# Antibody Fv replacements at the interface with HspR

The target is the bacterial heat shock protein HspR: MCDYDEPLYLISVVAKILGVHPQTLRQYEKEGLIEPSRTDGKMRLYSQRDMDKIKTILRLTRDMGVNLAGVDIILRLKEKLDELDNLNKELQDALHKHSKNTKTPTKNLNTPTNFYELILFKK

Starting Fv, numbered sequentially along its heavy (H:) and light (L:) chains: VH: EVQLVQSGAEVKKPGESLKISCKGSGYDFTDYYISWVRQMPGKGLEWMGFIDPYDSDTNYAPSFQGQVTISADKSISTAYLQWSSLKASDTAMYYCARIGGEISPRTLGSWGQGTLVTVSS VL: DIQMTQSPSSLSASVGDRVTITCRASQSVSKFLAWYQQKPGKAPKLLIYAASTLQSGVPSRFSGSGSGTDFTLTISSLQPEDFATYYCQQMKSSPHTFGQGTKVEIK

All structures and changes in binding here were computed, not measured.

## The helices and the D40 loop

Round 1 replaced Y with K at position H:32, in CDR-H1, and predicted binding stayed about the same. The tyrosine had rested against the target's S12 (target residues carry no prefix). The lysine kept that contact and added a hydrogen bond, while H:R106 reached L10. A hydrogen bond that competes with water often earns little, which may explain why the starting design remained the best so far.

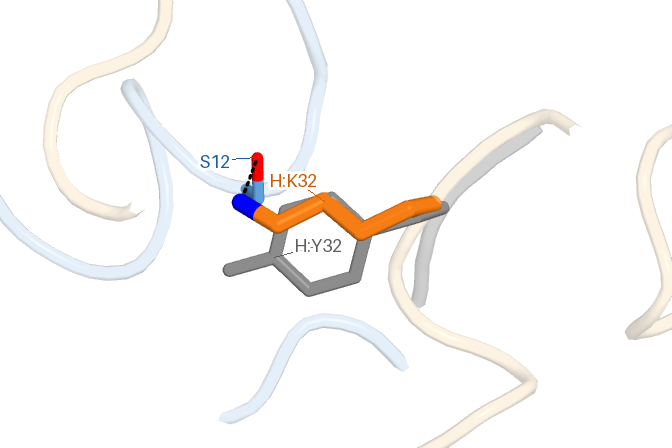
Y to K at position H:32 beside S12, with the old side chain in gray, the new one in orange and target residues in blue. Throughout, dashed lines are the polar contacts of just the one model drawn; only those that persist from model to model count as bonds in the text.

In round 2, S to N at position L:93, in CDR-L3, also left predicted binding essentially unchanged. Both small polar side chains only grazed D40 in a target loop, and the serine stayed.

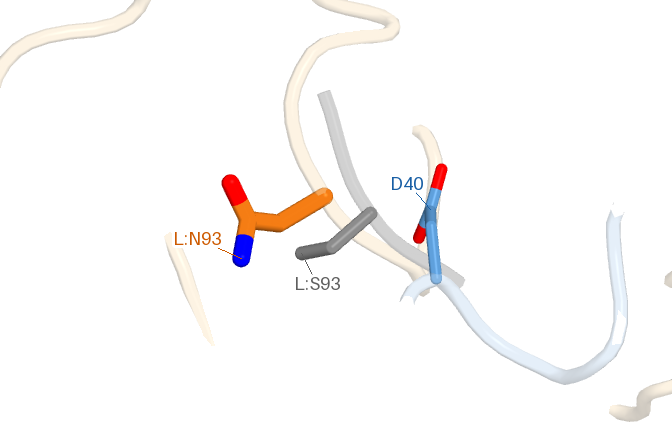
S to N at position L:93, shown with D40.

Round 3 tried N to R at position H:59, in CDR-H2, and gave a poorer predicted binder. The asparagine had just brushed G41 and K42, whereas the arginine brought its positive charge close to R38. Repulsion probably outweighed a new salt bridge between H:D55 and R44, and the replacement was dropped.

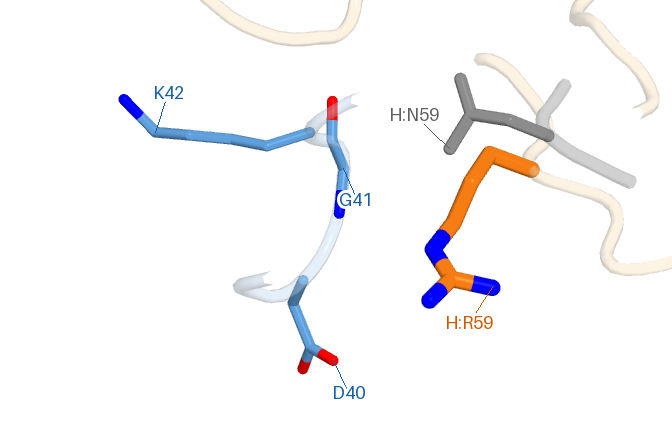
N to R at position H:59, with D40, G41 and K42.

With T to H at position H:30, in CDR-H1, round 4 made no real difference to predicted binding. Both residues hydrogen-bonded to R26 through their backbone, a contact that needs no particular side chain. The threonine was kept.

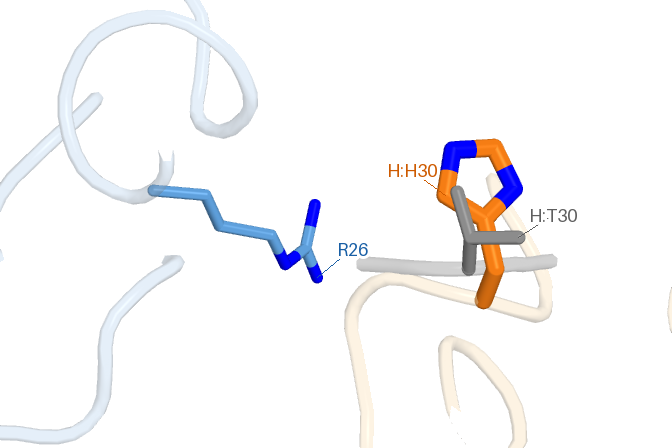
T to H at position H:30, next to R26.

## CDR-H2 and R26

Round 5, Y to L at position H:54, was predicted to weaken binding. The tyrosine had lain against Q23 and R26 and formed a hydrogen bond to Q23. Leucine has neither the flat ring nor the hydroxyl, but this complex could not be modelled reliably, so its contacts offered no explanation. The starting design still stood.

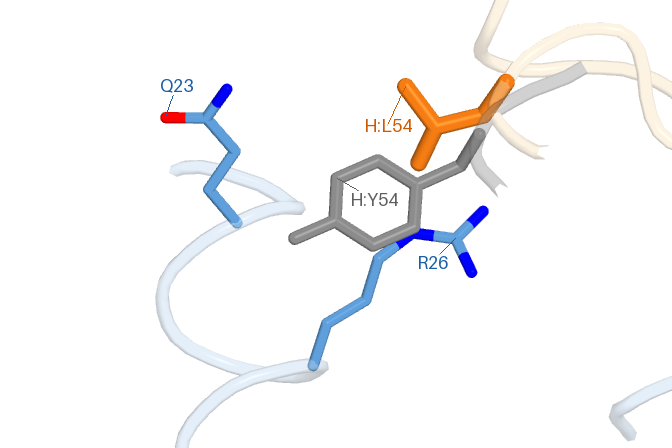
Y to L at position H:54, with Q23 and R26.

Round 6 changed D to Y at position H:52, and predicted binding was stronger. The aspartate had formed salt bridges with R26 and R44. The tyrosine instead lay against R26 and hydrogen-bonded to it, while nearby H:D55 took up a salt bridge with R44. Elsewhere, H:D31 gained contact with I11, and H:R106 paired with E6 but left L45.

Tyrosine can offer arginine both a broad face and a polar partner, and it costs less than aspartate to strip of water. That, with R44 still paired, may explain the gain. This became the best design so far.

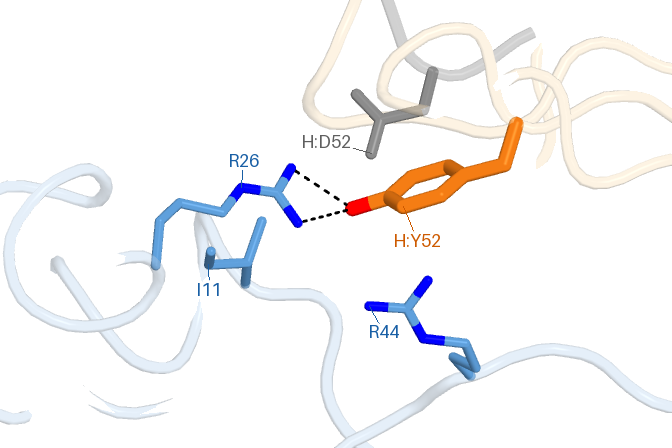
D to Y at position H:52, with I11, R26 and R44.

## The strands around M43 and the neighbouring helix

In round 7, R to I at position H:106, in CDR-H3, left predicted binding about level with the H:Y52 design. The arginine had made a salt bridge with E6, hydrogen-bonded to the backbone of P7 and leaned on T39 and M43. The isoleucine made only nonpolar contacts, with M43 and L45.

Meanwhile, L:S94 and L:H96 gained hydrogen bonds to the backbone of D40 and G41, and L:S93 lost its contact with D40. The gains and losses seemed to balance, and the arginine stayed.

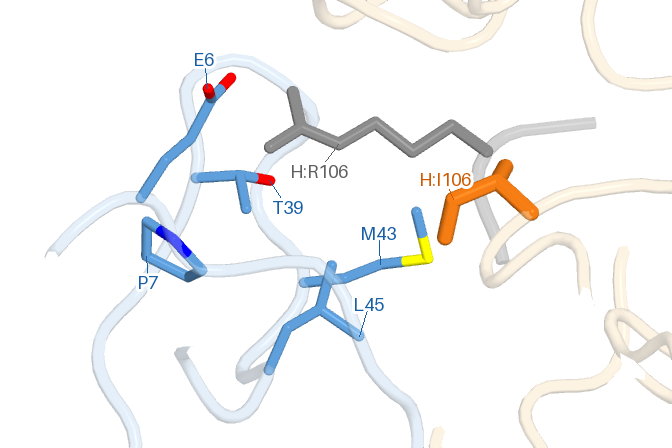
R to I at position H:106, with E6, P7, T39, M43 and L45.

Round 8 put A in place of Y at position H:54 and produced a poorer predicted binder. In the best design so far, this tyrosine's contact was with R26, which alanine still touched. However, CDR-H1 lost the H:T30 hydrogen bond to R26 and contacts with I11 and L10, while CDR-H2 gained contacts with I11, G41 and K42. The ring may have helped seat both loops, and it was retained.

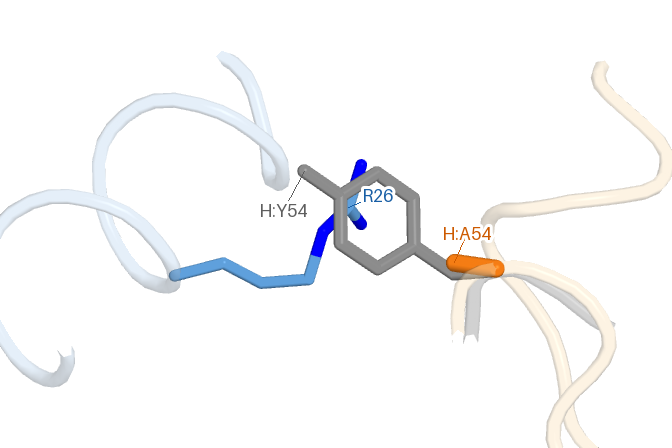
Y to A at position H:54 beside R26, with the old binder laid onto the new pose.

For Y to F at position H:54, in round 9, predicted binding held steady. Phenylalanine rested on R26 as tyrosine had, and the L:S94 and L:H96 hydrogen bonds to the D40 loop appeared again. Set beside leucine and alanine, this suggested that the ring mattered more than the hydroxyl. The best design so far did not change.

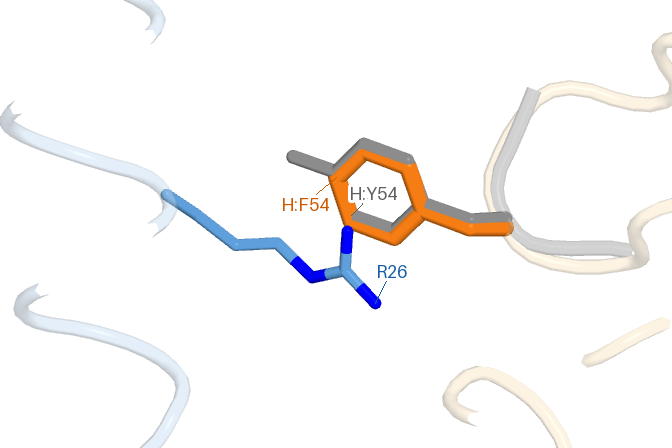
Y to F at position H:54, shown with R26.

Round 10 took Y to L at position H:33, in CDR-H1, and predicted binding was much weaker. The tyrosine had sat against L10 and M43 while hydrogen-bonding to the backbone of R44. The leucine complex was too uncertain to interpret, but a shorter side chain without a hydroxyl presumably could not do both jobs. The replacement was discarded.

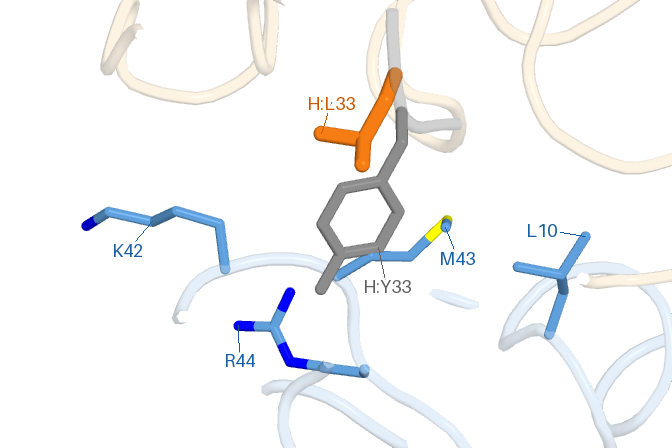
Y to L at position H:33, with L10, K42, M43 and R44.

## CDR-L3 and the heavy-chain loops

Round 11 introduced S to F at position L:93, which was predicted to strengthen binding. Serine was by then in contact with D40, as was the phenylalanine that replaced it. L:S94 and L:H96 gained their hydrogen bonds to the D40 and G41 backbone, and L:S94 met K42. In exchange, L:K92 lost a salt bridge with D40 and L:F32 lost contact with E6.

Those hydrogen bonds had appeared in rounds 7 and 9 without a net benefit, so they were unlikely to be the whole reason. The ring may have covered more of the loop than serine or asparagine could. The design with H:Y52 and L:F93 became the best so far.

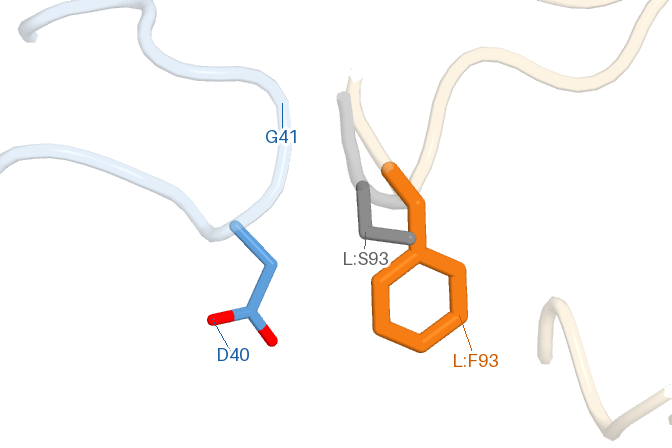
S to F at position L:93, with D40 and G41.

Y to I at position H:54, in round 12, gave a far poorer predicted binder and was not kept. Isoleucine still touched R26, and H:Y52 gained contact with R44. But the H:T30 hydrogen bond to R26 disappeared, as it had with alanine, along with the contacts of H:P105 with L45 and L:F93 with D40. Hydrophobic bulk was apparently no substitute for a flat ring.

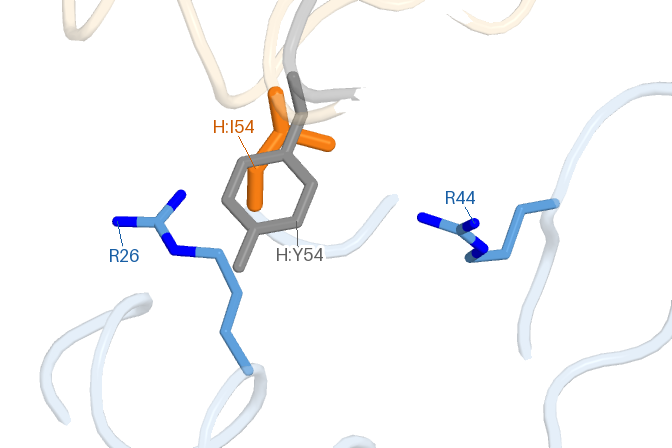
Y to I at position H:54, with R26 and R44.

Round 13 exchanged G for R at position H:101, in CDR-H3, and predicted binding was weaker. Glycine had only skimmed V13, and arginine did little more with L10 and V13. The losses came elsewhere, as H:E102 gave up its salt bridge with K16 and H:D31 its contact with S12. A large cationic residue may have disturbed the loop's shape or its pairing with K16, and the glycine stayed.

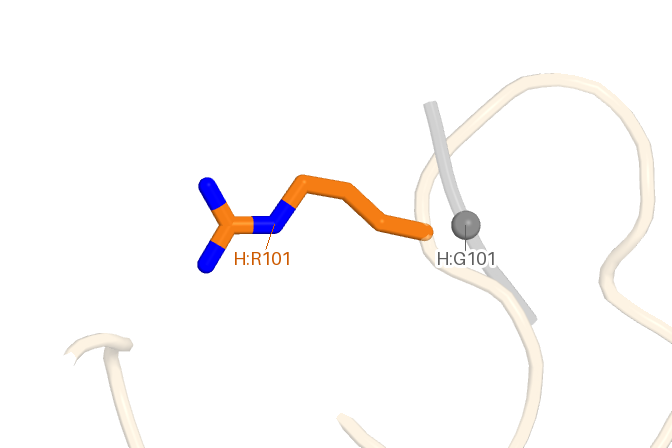
G to R at position H:101, with no target residue close enough to be drawn.

In round 14, Y back to D at position H:52 was predicted to weaken binding greatly. The tyrosine's hydrogen bond to R26 gave way to salt bridges with R26 and R44. However, H:D55 lost its own bridge to R44, H:D31 left I11 and H:F50 left K42. This echoed round 6, now with L:F93 present: tyrosine seemed to support the surrounding contacts better than aspartate did, and it was kept.

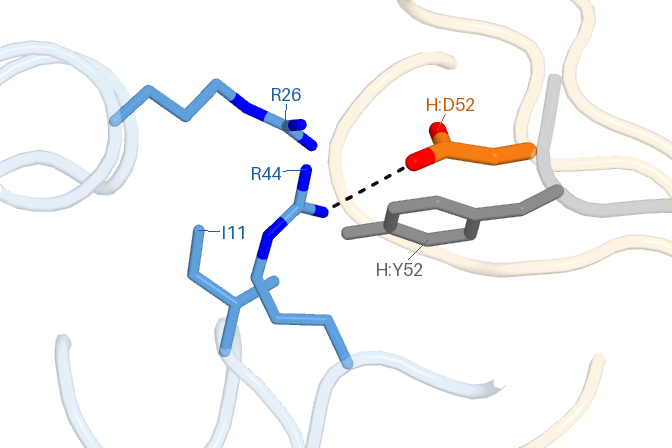
Y to D at position H:52, with I11, R26 and R44.

## The interface as a whole

The best design overall came from round 11 and carried D to Y at position H:52 and S to F at position L:93. It was a far better predicted binder than the start, with an interface modelled at moderate confidence.

Its sequence was: VH: EVQLVQSGAEVKKPGESLKISCKGSGYDFTDYYISWVRQMPGKGLEWMGFIYPYDSDTNYAPSFQGQVTISADKSISTAYLQWSSLKASDTAMYYCARIGGEISPRTLGSWGQGTLVTVSS VL: DIQMTQSPSSLSASVGDRVTITCRASQSVSKFLAWYQQKPGKAPKLLIYAASTLQSGVPSRFSGSGSGTDFTLTISSLQPEDFATYYCQQMKFSPHTFGQGTKVEIK

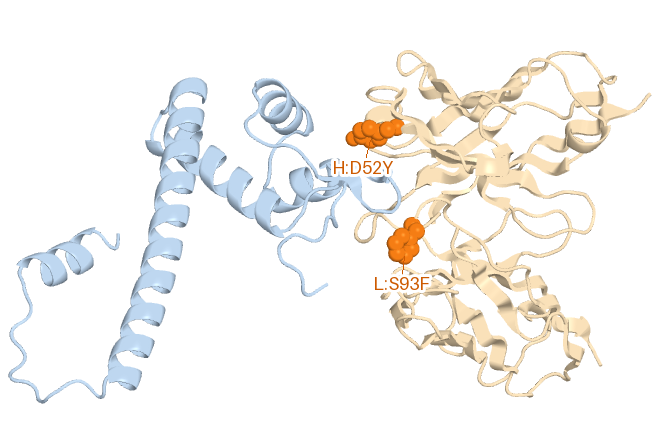
The whole final complex, with the target in pale blue, the binder in pale orange and side chains that differ from the start as orange spheres.

The predictions favored aromatic side chains at several key positions: tyrosine at H:33 against L10, M43 and the R44 backbone, tyrosine at H:52 and either tyrosine or phenylalanine at H:54 beside R26, and phenylalanine at L:93 against D40. H:F50, H:I99 and H:P105 added nonpolar cover over M43, L8, L10 and L45, while H:D31, H:D55, H:D57 and H:E102 paired with the basic residues R26, R44, R38 and K16. None of these supporting residues was itself replaced.

Positions H:30, H:32 and H:106 tolerated the replacements tried. The predictions argued against aliphatic residues at H:54, leucine at H:33, arginine at H:59 or H:101, and aspartate at H:52, despite its salt bridges.